The binder covers a patch of helices, strands and loops on a flavodoxin-like fold domain-containing protein from Actinomycetota. This surface mixes nonpolar side chains with several arginines.

Target sequence: MRVLVVNAYPVTHPDSSVVQQAIDMLHAQGHEIEHLPLEADEFATMMTAAERTAYETNAPLLAEETRASAVSVQAADALLFCYPTTLFGPPPRLKSWLERVMVIDVAFVFDDKQRVRPGLLNIRRIGVITTTPHSKRVTLRARDLGYRTFMRTLRLNCHPLCRRTFVRMPTQAPAGRYVDRFHRALRGW

Starting binder: MASAFSERAARVFFGDADLDPSAREQLIDFADDFLNERGNGFAGWYQLEEFVEEVEDEYERLRR

Predicted structure:
């Protein structure tokens, strides 16, 4: 498969090595990898004035600086999101990327009868790899916004048989722990 | 006729055993009404998030 890895780890983040480990695993399985590091995209955290106006008038548009991301999503067979959990969900850069890229004519379309149809029928797998400072008990008491975001909201727009993979790990865990978790989680990709 | 998007939301998010057929049909109708009320206002990620939240809340109401 062609896998788009959407990486929201800062380069200096102590857990950022999980991204390369996942890429190496998928590459060893014969997948084609496109890596999208969101830290390098200075415009991913702010909408332009035109984008904000389009949302306020229910006509969101795909900005020029996010068009490359939309092309990458449309060319992919699978999406893998890698991020440090922030306040029980994806960090601001990843939230902004979703808001700017996952608009009409990308995430979904209207048919001739004005009915909403999925726009990401090319996507057959969605994965998340996230590291969190929160215990499993704390996560259950708070809504898991990362799971909802990707495994429900985004999944809705994907291939009918799209498979979901969600990997949550403690922050700064020993590197050896990740190998078995990555192998088990990504084995069927 | 409900849209495929509304049917998919009800089937993908929840197991079939959690709701009887009548309650599941009500959930599909609720989701489709939400989409129809928005019309062209269903245009981006914010509306997708709102849709999923409202469908989840209605599911919990019907499950009881």
């Amino acid at each position: 498969m062609r896998v788009l890895v959407v990486n929201a780890y800062p380069v200096t983040h102590p857990d950022s090595s999980v991204v390369q480990q996942a890429i190496d695993m998928l590459h060893a399985q014969g997948h084609e990898i496109e890596h999208l590091p969101l830290e390098a995209d200075e415009f991913a955290t702010m909408m332009t004035a035109a984008e904000r106006t389009a949302y306020e008038t229910n006509a969101p548009l795909l900005a020029e600086e996010t068009r490359a991301s939309a092309v990458s999503v449309q060319a992919a067979d699978a999406l893998l999101f890698c991020y440090p959990t922030t306040l029980f969900g994806p960090p601001p850069r990843l939230k902004s990327w979703l808001e700017r890229v996952m608009v009409i004519d990308v995430a979904f379309v209207f048919d001739d009868k004005q009915r909403v149809r999925p726009g990401l029928l090319n996507i057959r797998r969605i994965g998340v790899i996230t590291t969190t400072p929160h215990s499993k008990r704390v996560t259950l008491r708070a809504r898991d916004l990362g799971y909802r975001t990707f495994m429900r909201t985004l999944r809705l727009n994907c291939h009918p048989l799209c498979r979901r993979t969600f990997v949550r790990m403690p922050t700064q865990a020993p590197a050896g722990r990740y190998v078995d978790r990555f192998h088990r989680a990504l084995r069927g990709w | 006729m409900a849209s495929a998007f509304s049917e998919r939301a009800a089937r993908v998010f929840f197991g079939d055993a959690d709701l009887d057929p009548s309650a599941r049909e009500q959930l599909i109708d609720f989701a489709d009404d939400f989409l129809n009320e928005r019309g062209n206002g269903f245009a981006g990620w914010y509306q997708l998030e709102e849709f999923v939240e409202e469908v989840e809340d209605e599911y919990e109401r019907l499950r009881r």

All structures and effects described here come from computation, not measurement, and real binding may differ. Each design is compared with the parent sequence, the best so far. Replacements are always in the binder and come in groups, so an outcome belongs to the whole group.

## Design 1

Per the model, aspartate in place of Ser3, valine in place of Phe13 and phenylalanine in place of Trp45 probably lower affinity. Near the N terminus, Asp3 forms salt bridges with target Arg115 and Arg117, but in helix 1, Val13 loses packing on target Arg152 and Leu156. In helix 3, the smaller ring at 45 keeps most nonpolar contacts but leaves target Glu99. Lost packing may outweigh the new charge pairs.

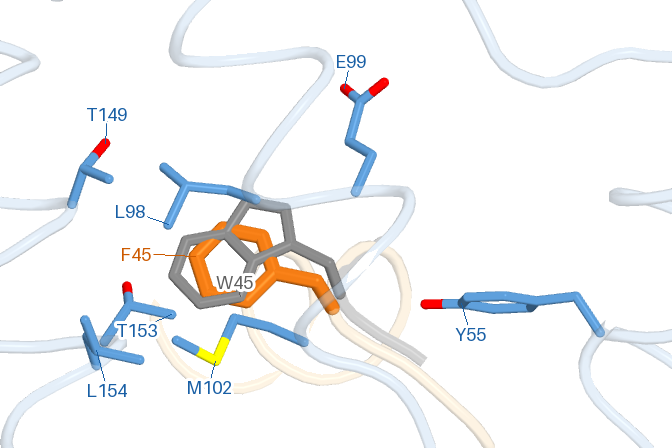
Phenylalanine in place of Trp45 near target Leu98, Glu99 and Met102, with the old side chain gray, the new orange and the target blue. Throughout, dashed lines are the polar contacts of just the one model drawn; only those that persist from model to model count as bonds in the text.

## Design 2

Predicted affinity with proline in place of Ala43, phenylalanine in place of Trp45 and leucine in place of Glu49: greatly reduced. The model cannot place the binder reliably. Ala43, in the loop before helix 3, makes a backbone hydrogen bond with target Ile104. Proline has no amide hydrogen and restricts the backbone, which may compound the effect of shrinking Trp45.

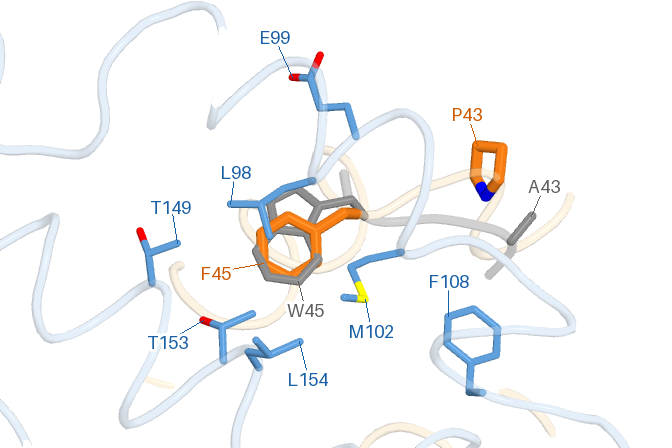
Phenylalanine in place of Trp45 and proline in place of Ala43, near target Met102 and Phe108.

## Design 3

Calculations indicate that threonine in place of Phe13, proline in place of Ala43 and threonine in place of Gly44 disfavor complex formation. Thr44 reaches target Tyr55, but Thr13 gives up the ring's packing and Pro43 loses the bond to target Ile104. Neighboring Phe42 leaves target Phe108 and Val116, suggesting a displaced loop.

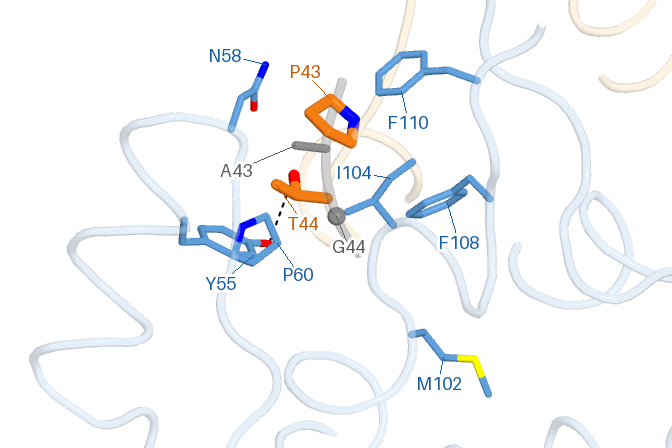
Proline in place of Ala43 and threonine in place of Gly44, near target Tyr55, Ile104 and Phe108.

## Design 4

Per the model, tyrosine in place of Phe5 and threonine in place of Gly44 probably leave affinity about the same. In helix 1, Tyr5 keeps the ring against target Val116, Arg117, Pro118 and Leu156 and adds a hydrogen bond to Asn157. Thr44 meets target Tyr55 and Pro60, but Trp45 loses its backbone bond with target Met102. Gains and losses may cancel, and the parent sequence stays.

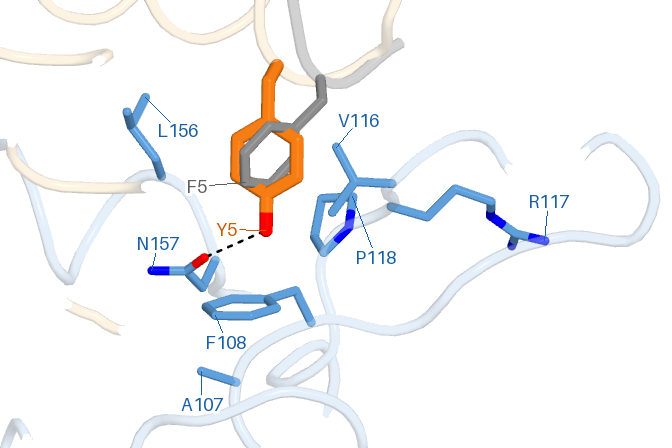
Tyrosine in place of Phe5, near target Val116, Pro118 and Asn157.

## Design 5

Predicted affinity with aspartate in place of Ser3, tyrosine in place of Phe5 and arginine in place of Gly39: improved. Asp3 forms a backbone hydrogen bond with target Arg117, and Tyr5 again bonds to target Asn157. Loop residue Gly39 only grazed the target, whereas the long Arg39 lies against its Phe110 and Gln114. These additions, with Trp45's contacts preserved, plausibly explain the gain. This becomes the parent sequence.

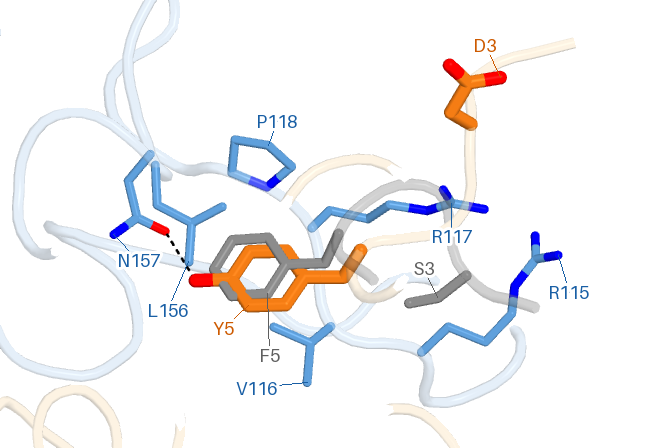
Tyrosine in place of Phe5 and aspartate in place of Ser3, near target Arg115, Arg117 and Asn157.

## Design 6

Calculations indicate that tryptophan in place of Ala2, aspartate in place of Glu49 and isoleucine in place of Val52 strongly disfavor complex formation. Trp2 finds no lasting partner. In helix 3, Asp49 pairs with target Arg148, and Ile52 extends its packing from target Thr153 to Leu156. These contacts do not explain the drop, though aspartate is a poor helix former.

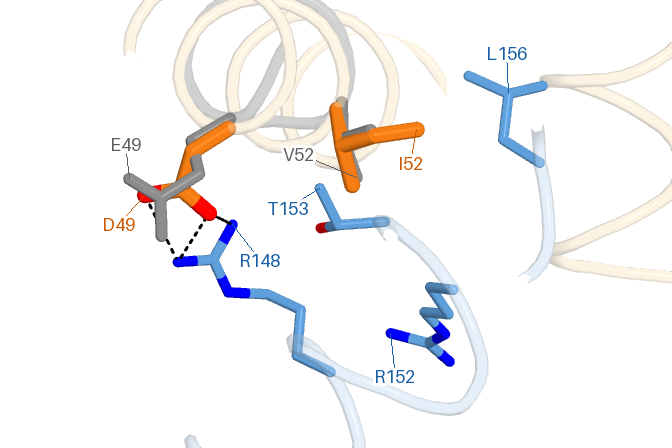
Isoleucine in place of Val52 and aspartate in place of Glu49, near target Arg148, Thr153 and Leu156.

## Design 7

Per the model, valine in place of Ala9 and leucine in place of Phe42 probably lower affinity. Val9, although larger, loses alanine's fit against target Leu156. Phe42 spans target Phe108, Phe110 and Val116, while leucine reaches only Phe108, suggesting that this patch suits a broad aromatic ring.

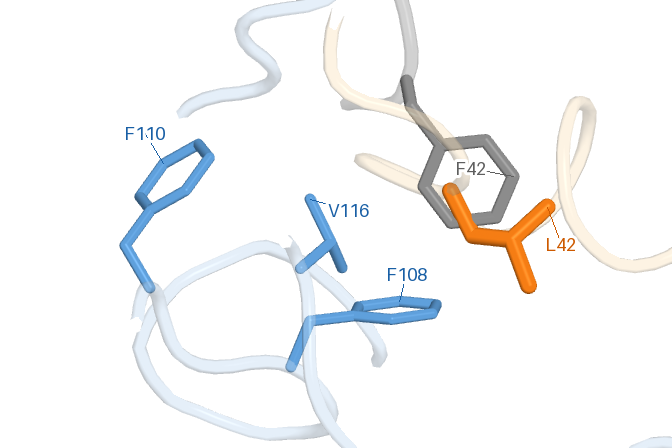
Leucine in place of Phe42, near target Phe108, Phe110 and Val116.

## Design 8

Predicted affinity with leucine in place of Asp3 and lysine in place of Phe51: greatly reduced. Leu3 loses the hydrogen bond with target Arg117. Lys51, in helix 3, abandons the ring's contact with target Leu156, as does Ala9. A positive charge probably suits neither that leucine nor the arginine-rich surroundings.

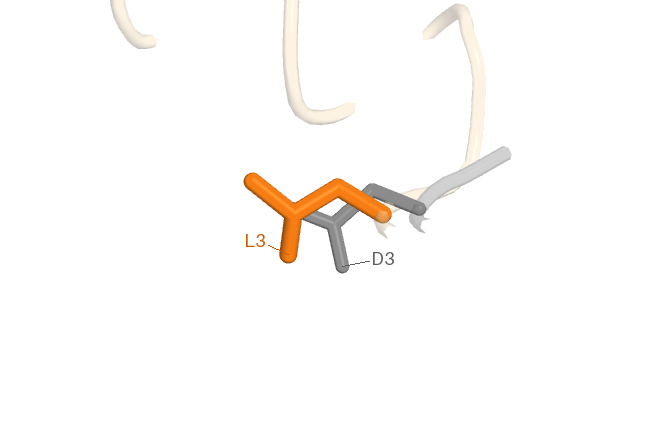
Leucine in place of Asp3, with no target residue near enough to show.

## Design 9

Calculations indicate that glycine in place of Ala9, phenylalanine in place of Tyr46 and aspartate in place of Glu56 disfavor complex formation. Gly9 lacks the methyl group that met target Leu156. In helix 3, Phe46 keeps its packing but loses hydrogen bonds with target Glu99 and Tyr55. Asp56 retains the salt bridges to target Arg143, Arg148 and Arg152, so the visible losses lie elsewhere.

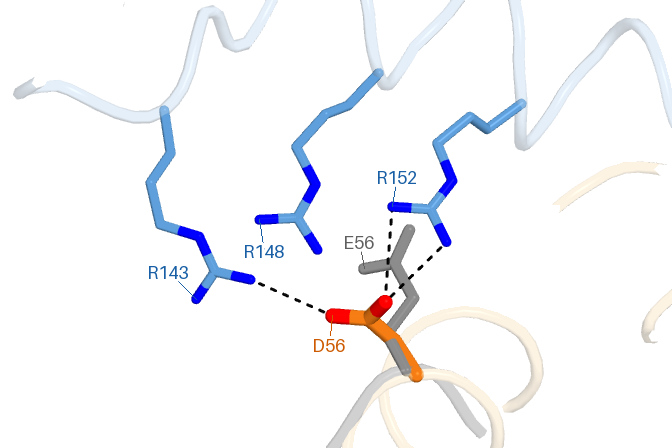
Aspartate in place of Glu56, near target Arg143, Arg148 and Arg152.

## Design 10

Per the model, histidine in place of Tyr5, tyrosine in place of Asn40 and alanine in place of Glu49 probably lower affinity. His5 keeps tyrosine's contacts and adds a bond to the backbone of target Val116, while positions 40 and 49 remain peripheral. Ala9 slips off target Leu156, but the contacts offer no clear explanation.

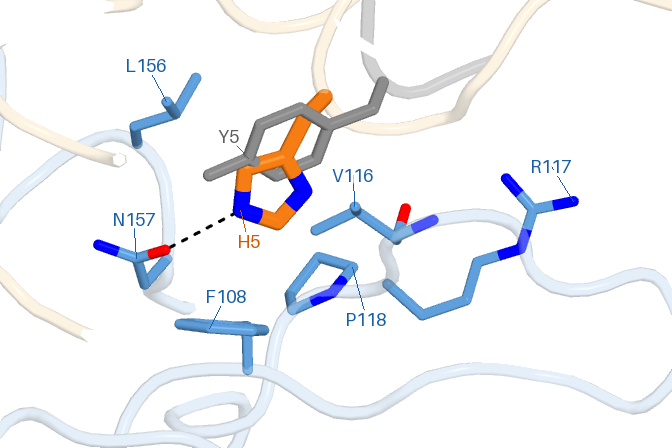
Histidine in place of Tyr5, near target Val116, Leu156 and Asn157.

## Design 11

Predicted affinity with glutamate in place of Phe42, threonine in place of Gly44 and glutamate in place of Tyr46: reduced. Glu42 loses the packing on target Phe108, Phe110 and Val116, and Glu46 loses target Tyr55 and Glu99, whose like charge may repel it. Thr44 makes little contact, and Ala43's backbone bond disappears. Acids appear to be poor substitutes for these rings.

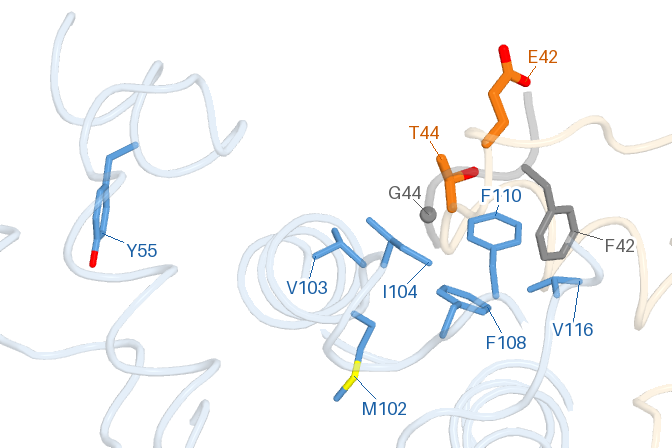
Glutamate in place of Phe42 and threonine in place of Gly44, near target Ile104, Phe108 and Phe110.

## Design 12

Calculations indicate that phenylalanine in place of Asn40, phenylalanine in place of Leu48 and aspartate in place of Glu56 strongly disfavor complex formation. Phe40 gains a backbone bond with target Asn58, and Phe48, in helix 3, reaches target Phe108, Val116 and Asn157. However, Asp56 loses target Arg143 and Ala9 loses target Leu156. The bulkier ring at 48 may disturb the fit despite its extra contacts.

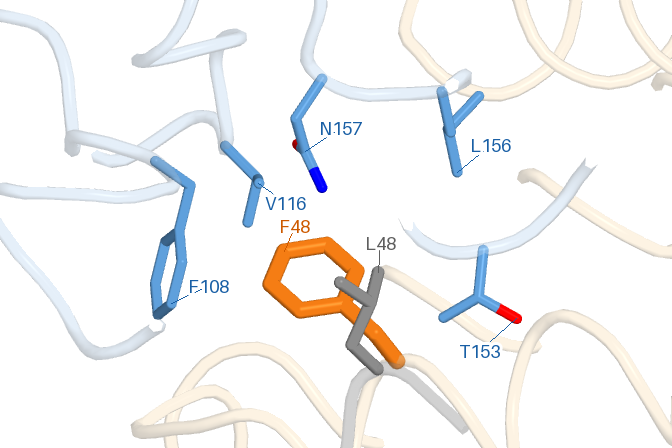
Phenylalanine in place of Leu48, near target Phe108, Val116 and Asn157.

## Design 13

Per the model, glycine in place of Phe42, aspartate in place of Trp45 and proline in place of Tyr46 probably lower affinity sharply. No dependable binding mode emerges. The aromatic cluster is gone, and a charge now occupies the position that faced target Leu98, Met102 and Leu154, where burying it should be costly.

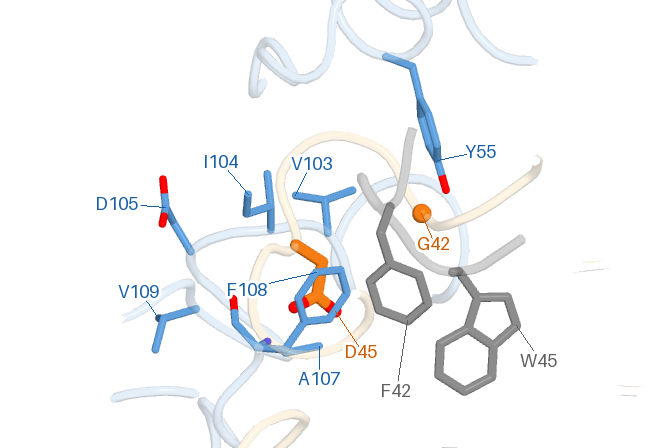
Aspartate in place of Trp45 and glycine in place of Phe42, overlaid on the parent's pose near target Tyr55, Ile104 and Phe108.

## Design 14

Predicted affinity with histidine in place of Arg8, valine in place of Ala43 and phenylalanine in place of Gln47: essentially unchanged. His8 loses arginine's bond to the backbone of target Cys158 but avoids its like charge near target Arg155. Val43 keeps the bond with target Ile104. It and Phe47 now meet target Phe108 as Phe42 withdraws, perhaps an even exchange. The parent sequence stays.

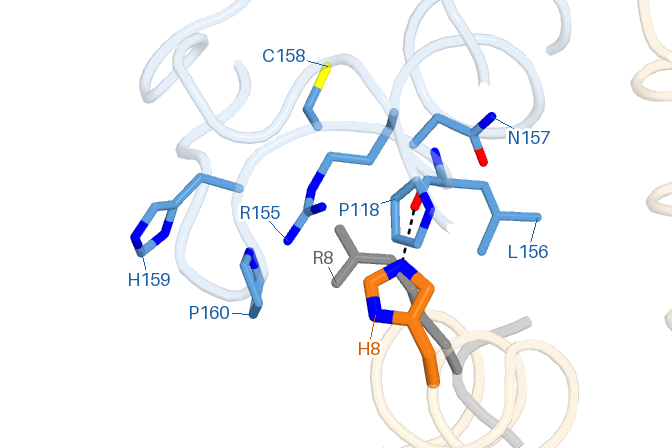
Histidine in place of Arg8, near target Arg155, Leu156 and Cys158.

## Design 15

Calculations indicate that isoleucine in place of Phe14, lysine in place of Leu35 and alanine in place of Leu48 strongly disfavor complex formation. The binder's position becomes uncertain. The original residues, one in each helix, touch the target only lightly, so their role may be to support the binder's own hydrophobic core.

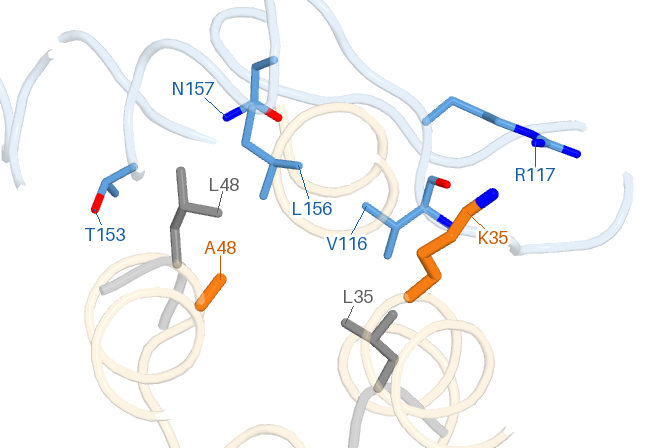
Alanine in place of Leu48 and lysine in place of Leu35, overlaid on the parent's pose near target Val116, Thr153 and Asn157.

## Design 16

Per the model, threonine in place of Phe13 and leucine in place of Glu49 probably boost affinity. Leu49 rests on target Thr153, which glutamate only brushed. Thr13 gives up the ring's packing, but Val12 now meets target Leu156, and Asp3 pairs with target Arg115 and Arg117. Both replacements appeared earlier alongside Pro43, which may have masked their value. This becomes the parent sequence.

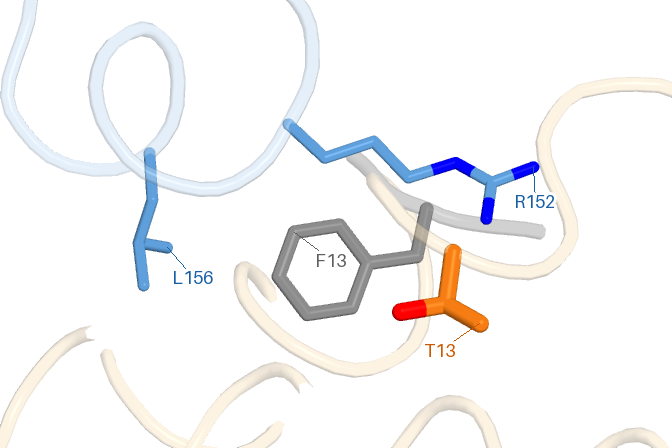
Threonine in place of Phe13, near target Arg152 and Leu156.

## Design 17

Predicted affinity with proline in place of Ala4, glutamate in place of Phe34 and threonine in place of Gly44: improved. Thr44 settles against target Tyr55 and Pro60, and Ala43 against target Ile104, although Trp45 loses its backbone bond with target Met102. Pro4, early in helix 1, and Glu34, in helix 2, make little or no target contact and may act through the fold. Given Thr44's mixed history, its benefit is uncertain. All three carry forward.

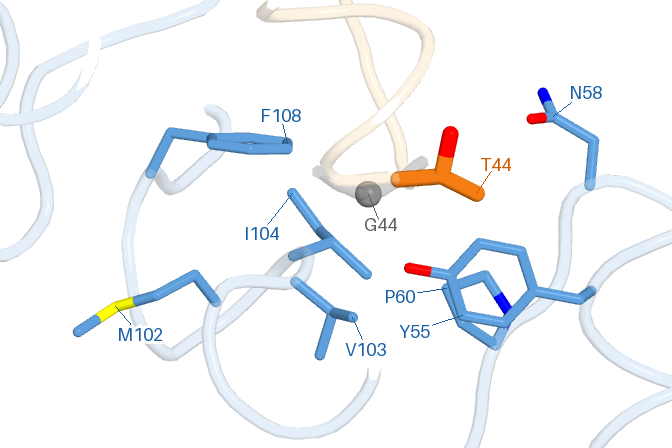
Threonine in place of Gly44, near target Tyr55, Pro60 and Met102.

## Design 18

Calculations indicate that glutamate in place of Ala43 and glutamine in place of Glu56 disfavor complex formation. Glu43 keeps target Ile104 but loses Asn58 and Pro60. Neutral Gln56 cannot form glutamate's salt bridges with target Arg148 and Arg152, and new ones from binder Glu53 apparently do not compensate.

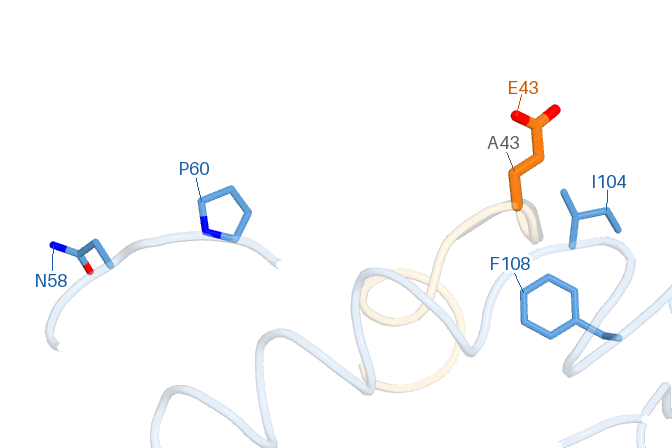
Glutamate in place of Ala43, near target Asn58, Pro60 and Ile104.

## What the target favors

Design 17 is the best overall, with a confidently modelled interface and much better predicted binding than the starting binder.

Final binder: MADPYSERAARVTFGDADLDPSAREQLIDFADDELNERRNGFATWYQLLEFVEEVEDEYERLRR

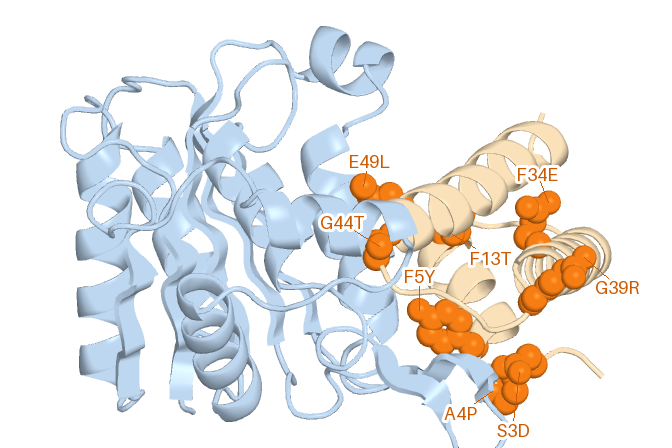
The final complex, with the target pale blue, the binder pale orange and side chains changed from the start as orange spheres.

The predictions favor aromatic anchors in the binder: Trp45 against target Leu98, Met102 and Leu154, Phe42 against target Phe108 and Val116, Tyr46 against target Tyr55, and Tyr5 beside target Pro118 and Asn157. Around these, they favor small Ala9 on target Leu156, leucines at 48 and 49 on target Thr153, and a compact residue at 43 that keeps the backbone bond with target Ile104. Acidic Asp3, Glu56 and Asp57 complement the target's arginines.

Although no replacement is tested alone, the predictions argue against proline at 43, shrinking or charging the aromatic anchors, resizing Ala9 or Leu48, shortening or neutralizing Glu56, and putting lysine at nonpolar positions 35 and 51.